Engineer: The target is the thiamin/hydroxymethyl pyrimidine-binding YkoF putative domain-containing protein from Bacillota.

Target sequence: MALLTAEVSLYPQKTTNASRIISDSLESLNRYNLQTNVGPISTMLQGTEEEVWAGLKALFDRAREKSEVSMVVTISNAAG

Starting antibody Fv, numbered sequentially along each chain: VH: EVKLQESGPSLVKPSQTLSLTCSVTGDVKQVEGWSWIRQFPGNRLEYMGFVSIKGSAEYNPSLKSRISITRDTSKNQYYLDLNSVTTEDTAVYYCANISLDYWGQGTTVTVSS VL: DIELTQSPATLSVTPGNSVSISCRASQSFEDDELSRFMFWYQQKSHESPRLLIKYLSKLESGIPSRFSGSGSGTDFTLSINSVETEDLAVYFCQQYSPDDTTFGGGTKLEIK

Modelled complex:
């Protein structure tokens, strides 16, 4: 079982609704087979390569529908 | 391995609520959510919806006013309630994990007066 | 909402020959290829569906290598090289995306 781990931080910009945009965007991860751990400044994702990349793209796509956004991601294959 | 098993009544009268249970055993830590799928006579498959391990649920819009999918993680059980059934709800009902790579054996439900 | 249209509805084949089953999506996967997945399932009589191909082209563990998946855009194909009698089944495509999950109508493979 090949696992990837990603730590992701999402930064909506030029909005008063950043927290809501983040929460709503994180809900897009529910459709993927990912372990998620939401922290105070970042979210950790773990799953297969396909699920991790799909989750990251879905997260960014949902957020950019609502605002300009920056997303910072660290990815590791060593977490398995 | 994860194993899923559906249970519930095989016969339900029209206008009643169909209630099914999915019991999950094995390595449940690999699964972050559970889905219900049904298969009509004639083989057509319909995705009904899911519930995540954190309790969020999403449903097929065609069922939205009649369906509820819930969980009891302490029992490793996941539930389907489908309200106001008609004969068109006669089908084999499957539970599966959210990515649909582990399926139960299915349970046949007939809606008939 | 993405509709999947499978063709043909029924195939009849002599063992040893190869077949292809088509699945056409109502919307292109091109802009969402990382987040939209195509899966293929086999369902034998009186059984639940069994996963054959995941993520478009990856063979599930334990599935014979004569099965393969390919495609892009709106057009996707399950190929079975050198069909065997045990391959008698109905085959389904299934898409899985951020917004919905839908199945094709199925293709019945009959063995002559």
């Amino acid at each position: 079982m090949a696992l990837l781990t990603a730590e992701v931080s999402l930064y909506p910009q030029k909005t008063t609704n950043a927290s809501r945009i983040i929460s709503d965007s994180l809900e897009s991860l529910n459709r993927y087979n990912l372990q998620t751990n939401v922290g105070p400044i970042s979210t950790m994702l773990q799953g297969t390569e396909e699920e991790v990349w799909a989750g990251l793209k879905a997260l960014f796509d949902r957020a950019r529908e609502k605002s300009e956004v920056s997303m910072v991601v660290t990815i590791s294959n060593a977490a398995g | 391995e994860v194993k899923l098993q559906e249970s519930g009544p095989s016969l339900v009268k029209p206008s009643q609520t169909l209630s099914l249970t999915c019991s999950v055993t094995g390595d449940v830590k690999q699964v972050e959510g559970w889905s219900w799928i049904r298969q009509f006579p004639g083989n057509r498959l319909e995705y009904m919806g899911f519930v995540s391990i954190k309790g969020s649920a999403e449903y097929n819009p065609s069922l939205k006013s009649r369906i509820s999918i819930t969980r009891d993680t302490s029992k490793n059980q996941y539930y389907l309630d489908l309200n106001s059934v008609t004969t068109e709800d006669t089908a084999v009902y499957y539970c599966a994990n959210i990515s649909l790579d582990y399926w139960g054996q299915g349970t046949t439900v007939t809606v008939s007066s | 909402d993405i509709e999947l249209t499978q063709s043909p509805a029924t195939l009849s084949v002599t063992p040893g020959n190869s077949v292809s089953i088509s699945c056409r999506a109502s919307q292109s996967f091109e802009d969402d290829e990382l987040s939209r997945f195509m899966f293929w399932y086999q369902q034998k009589s009186h059984e639940s569906p069994r996963l054959l191909i995941k993520y478009l082209s990856k063979l599930e563990s334990g599935i014979p290598s004569r099965f393969s998946g390919s495609g892009s855009g709106t057009d996707f194909t399950l190929s079975i090289n050198s069909v065997e009698t045990e391959d008698l089944a109905v085959y389904f495509c299934q898409q899985y995306s951020p917004d919905d999950t839908t199945f094709g109508g199925g293709t019945k493979l009959e063995i002559k």

Analyst: All structures and binding effects here come from prediction, not laboratory measurement.

Engineer: The first mutant has leucine in place of VH Glu32 in CDR-H1 and arginine in place of VL Ser35 in CDR-L1. Tell me if that compromises binding.

Analyst: The starting antibody has no reliable placement, so neither old residue has known contacts. Yes, predicted binding is compromised. The mutant's placement is also uncertain, leaving no structural explanation.

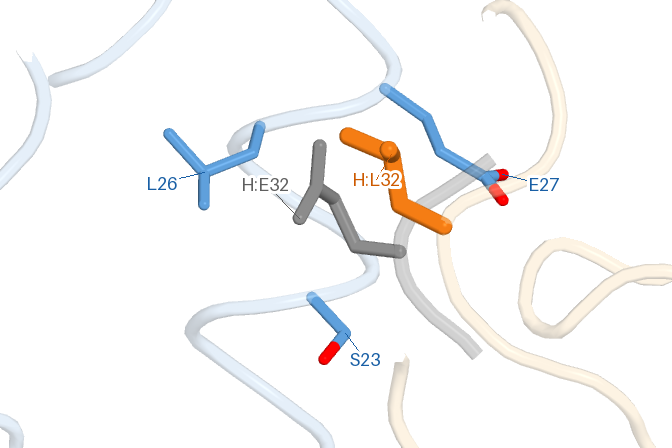
Leucine in place of VH Glu32 near target Ser23, Leu26 and Glu27, with the old binder overlaid on the new pose (old side chain gray, new orange, target blue). In every panel, a dashed line is a polar contact in that particular model; the text follows the consensus of the predictions, so the two can differ.

Engineer: Weaker or stronger with histidine in place of VH Ile98 in CDR-H3, whose contacts are likewise unknown?

Analyst: Neither, by prediction. Histidine rests against target Asn33, apparently to little benefit, so the starting design remains the parent sequence.

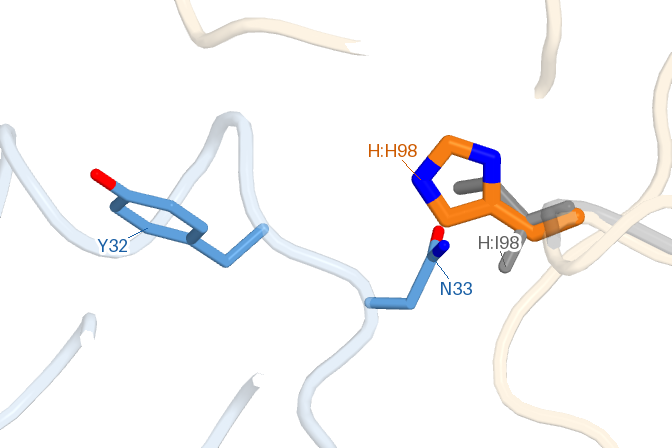
Histidine in place of VH Ile98 near target Tyr32 and Asn33, with the old binder overlaid on the new pose.

Engineer: Do asparagine in place of VH Glu32 and arginine in place of VH Lys54, in CDR-H2, undermine the parent sequence?

Analyst: Neither old residue can be located reliably. No, predicted binding improves, and both substitutions carry forward. VH Asn32 hydrogen-bonds to target Asn33 and the Leu34 backbone, and lies against Leu34 and Gln35. VH Arg54 hydrogen-bonds to target Asn30 and Thr36. Hydrogen-bonding side chains plausibly suit this polar stretch, though neither earns individual credit.

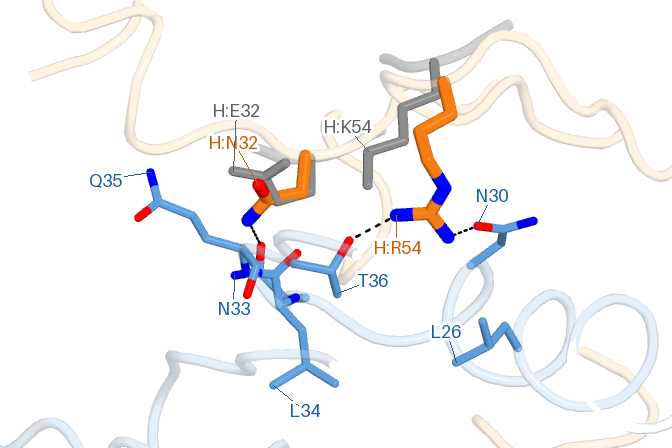
Asparagine in place of VH Glu32 and arginine in place of VH Lys54, with target Asn30, Asn33, Leu34, Gln35 and Thr36.

Engineer: In CDR-L3, VL Tyr96 touches target Arg31 and Tyr32, and hydrogen-bonds to Glu51 and the backbones of Arg31 and Asn33. Tell me if arginine in place of Tyr96 compromises binding.

Analyst: It doesn't; it strengthens predicted binding and joins the parent sequence. Arginine forms a salt bridge with target Glu51. Pairing with that negative charge seems to outweigh the lost tyrosine contacts.

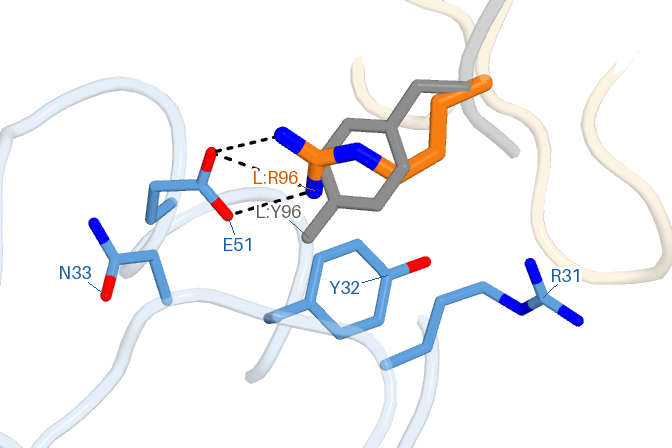
Arginine in place of VL Tyr96, with target Arg31, Tyr32, Asn33 and Glu51.

Engineer: VL Tyr55 in CDR-L2 lies against target Glu50 and Glu51, hydrogen-bonding to the latter. Weaker or stronger with histidine in its place?

Analyst: Much weaker in the prediction, so tyrosine stays. Histidine keeps the same partners and the hydrogen bond, so the contacts don't explain the drop.

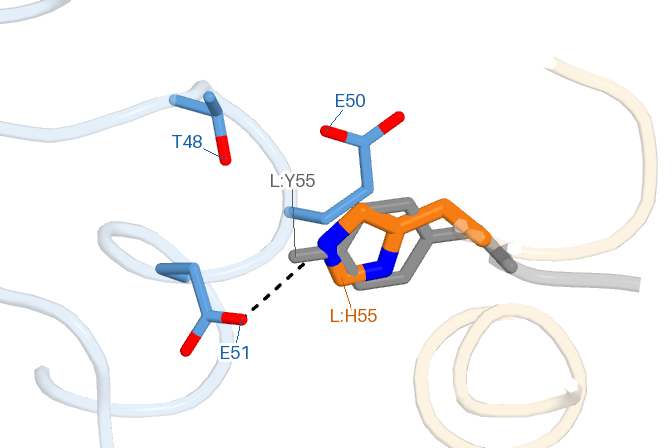
Histidine in place of VL Tyr55, with target Thr48, Glu50 and Glu51.

Engineer: VH Gln30 grazes target Asn33 and Gln35, while VH Phe50 presses against target Asn30 and Arg31. Do leucine in place of Gln30 and glutamine in place of Phe50 undermine the parent sequence?

Analyst: Yes, predicted binding falls sharply, and the complex becomes uncertain. Losing the aromatic surface against the target helix may matter, but the substitutions can't be separated.

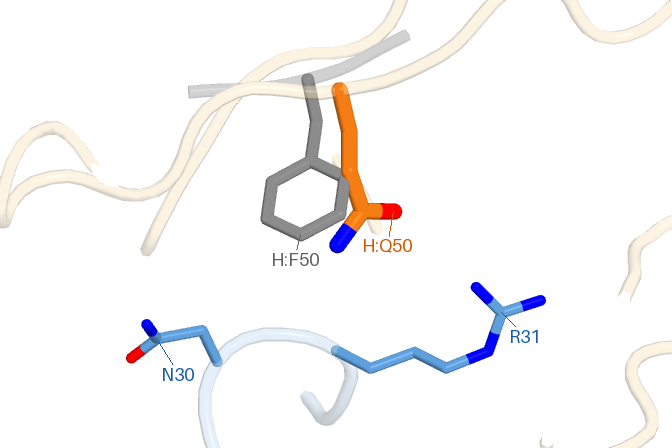
Glutamine in place of VH Phe50, with target Asn30 and Arg31.

Engineer: VH Glu58 forms a salt bridge with target Arg31, and VH Ser99 touches target Asn33. Tell me if threonine in place of Glu58, with alanine in place of Ser99, compromises binding.

Analyst: Yes, severely, according to the model, which no longer settles on a placement. The mutant gives up both a charge and a polar contact with Asn33; either could contribute.

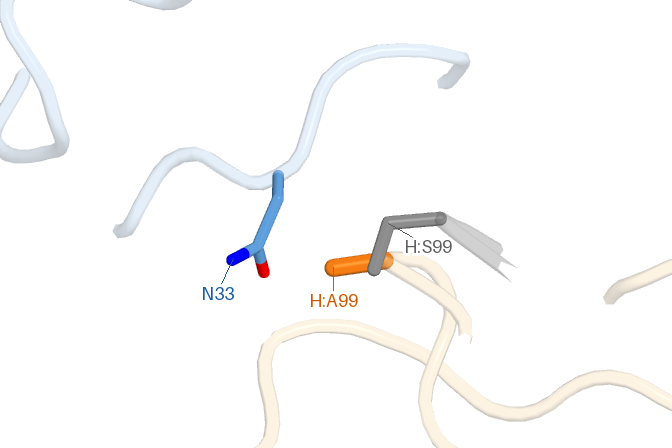
Alanine in place of VH Ser99, with target Asn33.

Engineer: VL Leu34 in CDR-L1 contacts target Lys57. Weaker or stronger with phenylalanine in its place?

Analyst: Predicted stronger, and this becomes the parent sequence. The ring covers target Ala54, Lys57 and Ala58, where small alanines probably leave room for a broad hydrophobic group. The salt bridge to Lys57 passes from VL Asp32 to VL Asp31, which also approaches the like-charged target Asp61. VH Glu58 loses its bridge to target Arg31, so that pairing appears dispensable here.

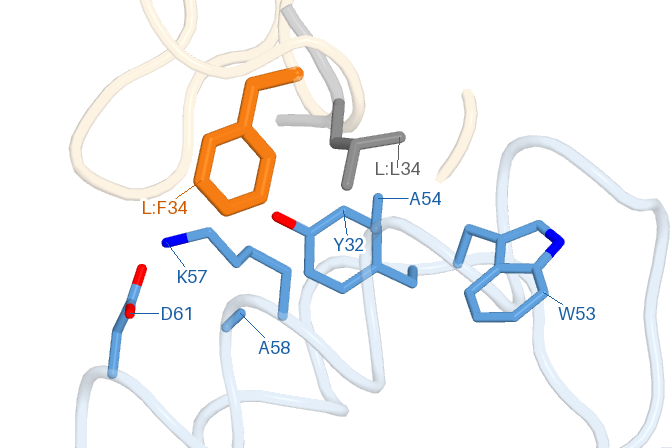
Phenylalanine in place of VL Leu34, with target Ala54, Lys57, Ala58 and Asp61.

Engineer: VH Ser52 in CDR-H2 sits against target Asn30. Does threonine in its place undermine the parent sequence?

Analyst: Yes, binding is expected to weaken, so serine stays. Threonine still touches Asn30, but VH Asn32 loses its hydrogen bond to target Asn33. The extra methyl may nudge the neighboring loops.

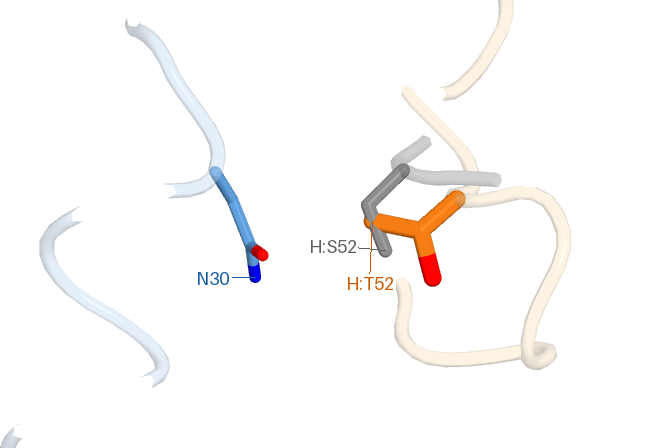
Threonine in place of VH Ser52, with target Asn30.

Engineer: Tell me if methionine in place of VL Phe34, the ring covering target Ala54, Lys57 and Ala58, compromises binding.

Analyst: Yes, predicted binding drops. Methionine reaches only Ala54. VH Glu58 regains its salt bridge and VL Asp31 no longer crowds target Asp61, yet these don't compensate. That suggests coverage of this helix matters more, and phenylalanine stays.

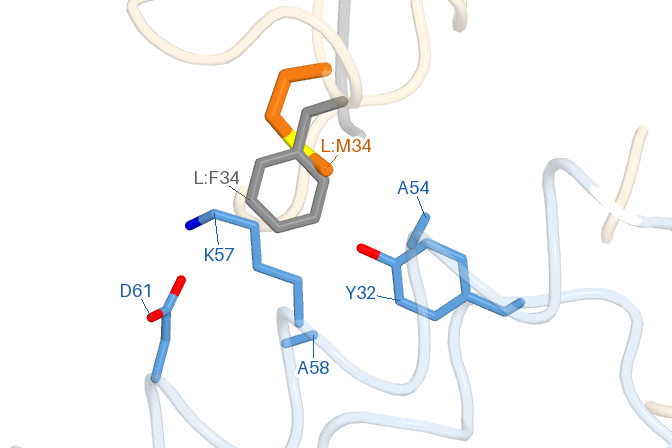
Methionine in place of VL Phe34, with target Ala54, Lys57, Ala58 and Asp61.

Engineer: VL Tyr55 meets target Glu50 and Glu51, and the backbone of VL Asp100 hydrogen-bonds to target Arg31. Weaker or stronger with lysine in place of Tyr55 and leucine in place of Asp100?

Analyst: Far weaker as modelled, with no dependable arrangement. Lysine might seem suited to the glutamates, but it lacks the ring, and leucine could disturb CDR-L3. Neither can be singled out.

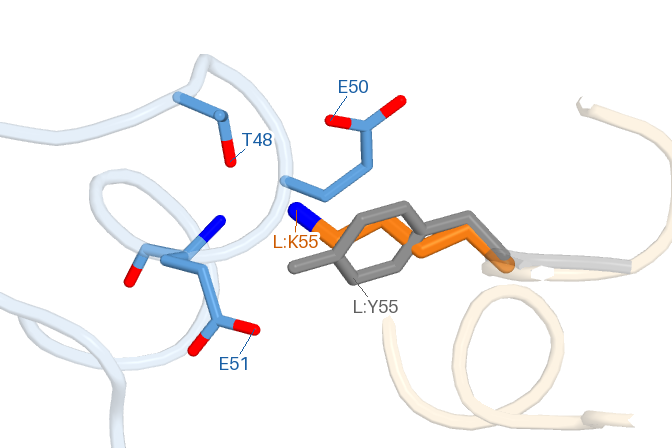
Lysine in place of VL Tyr55, overlaid on the earlier design's pose, with target Thr48, Glu50 and Glu51.

Engineer: VL Phe37 nestles against target Tyr32, Glu50, Glu51 and Ala54, while the VL Pro98 backbone hydrogen-bonds to target Arg31. Do glutamate in place of Phe37 and alanine in place of Pro98 undermine the parent sequence?

Analyst: Yes, the predicted loss is large and the binding mode unresolved. Glutamate would exchange ring packing for a negative charge beside acidic residues, and alanine could loosen CDR-L3. Either or both may be responsible.

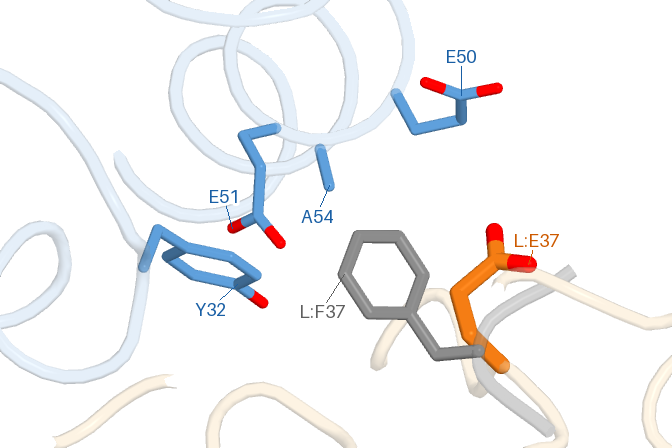
Glutamate in place of VL Phe37, overlaid on the earlier design's pose, with target Tyr32, Glu50, Glu51 and Ala54.

Engineer: The VH Lys29 backbone hydrogen-bonds to target Gln35, and VL Phe34 covers the patch around target Lys57. Tell me if arginine in place of Lys29, with tyrosine in place of Phe34, compromises binding.

Analyst: No, predicted binding is about level, and the parent sequence stands. Arginine keeps the backbone bond. Tyrosine retains target Lys57 and Ala58, loses Ala54, and hydrogen-bonds to Asp61 and the Ala58 backbone. Those changes may balance, though the paired substitution leaves that uncertain.

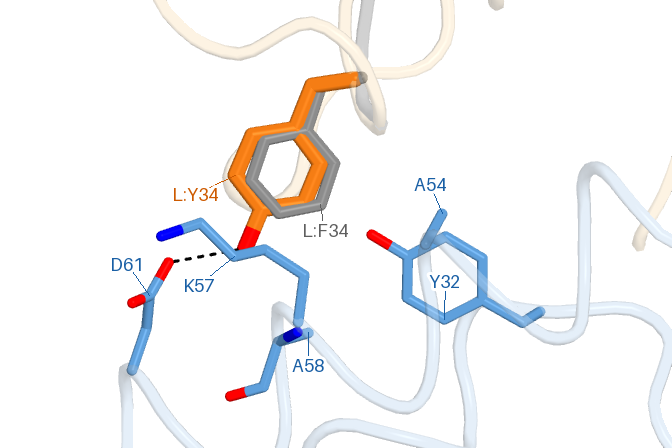
Tyrosine in place of VL Phe34, with target Ala54, Lys57, Ala58 and Asp61.

Engineer: Weaker or stronger with phenylalanine in place of VL Tyr55, which touches target Glu50 and hydrogen-bonds to Glu51?

Analyst: Weaker, by prediction. The ring still meets both glutamates, but the hydrogen bond disappears with the hydroxyl. Since histidine keeps such a bond and fares worse still, tyrosine's size and reach probably matter too.

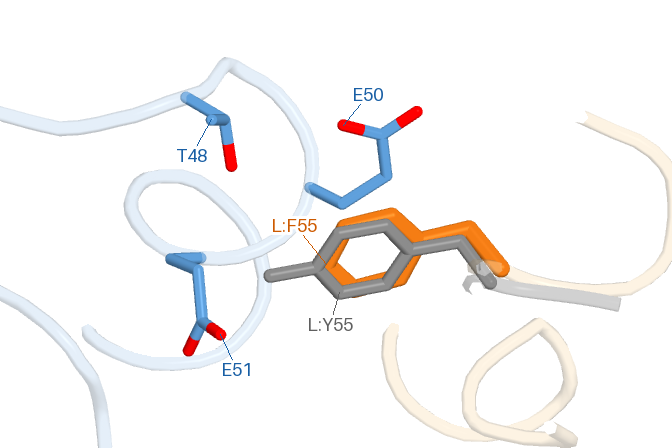
Phenylalanine in place of VL Tyr55, with target Thr48, Glu50 and Glu51.

Engineer: Does serine in place of VL Tyr55 undermine the parent sequence's fit against those same glutamates?

Analyst: Yes, predicted binding drops steeply, and the antibody's position becomes unclear. Serine offers a hydroxyl but is probably too short to supply tyrosine's packing or reach target Glu51.

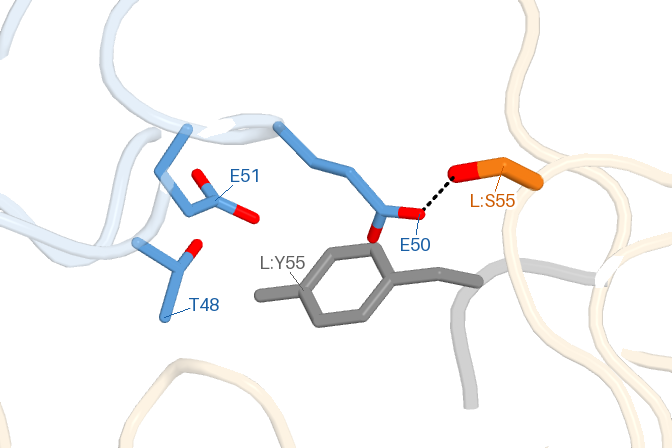
Serine in place of VL Tyr55, overlaid on the earlier design's pose, with target Thr48, Glu50 and Glu51.

Engineer: Which design comes out best overall?

Analyst: The one carrying VH Asn32 and Arg54 with VL Phe34 and Arg96. Its predicted binding is far better than the starting design's, and its interface is modelled with confidence.

Final sequence: VH: EVKLQESGPSLVKPSQTLSLTCSVTGDVKQVNGWSWIRQFPGNRLEYMGFVSIRGSAEYNPSLKSRISITRDTSKNQYYLDLNSVTTEDTAVYYCANISLDYWGQGTTVTVSS VL: DIELTQSPATLSVTPGNSVSISCRASQSFEDDEFSRFMFWYQQKSHESPRLLIKYLSKLESGIPSRFSGSGSGTDFTLSINSVETEDLAVYFCQQRSPDDTTFGGGTKLEIK

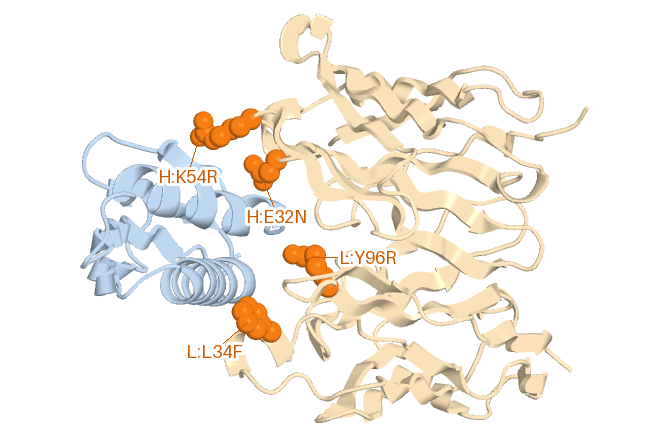
The final complex, with the target pale blue, the binder pale orange and side chains that differ from the start as orange spheres.

Engineer: What does this target want from a binder?

Analyst: The predictions favor aromatic rings along the helix running from target Glu50 to Ala58: phenylalanine, or possibly tyrosine, at VL 34, phenylalanine at VL 37, and specifically tyrosine at VL 55. Complementary charges surround them, with VL Arg96 pairing with target Glu51, VL Lys58 with Glu50, and VL Asp31 with Lys57.

Target Arg31 is held by the backbone of VL Ser97, Pro98 and Asp100, with VH Phe50 and Ile98 alongside. The stretch from target Asn30 to Thr36 suits polar partners, including VH Asn32, Arg54 and a small serine at VH 52.

The predictions argue against replacing VL Tyr55, putting leucine or methionine at VL 34, or branching VH 52. Removing VH Phe50 or Ser99, making VL 37 acidic, and altering VL Pro98 or Asp100 also look risky, though that evidence comes only from paired substitutions.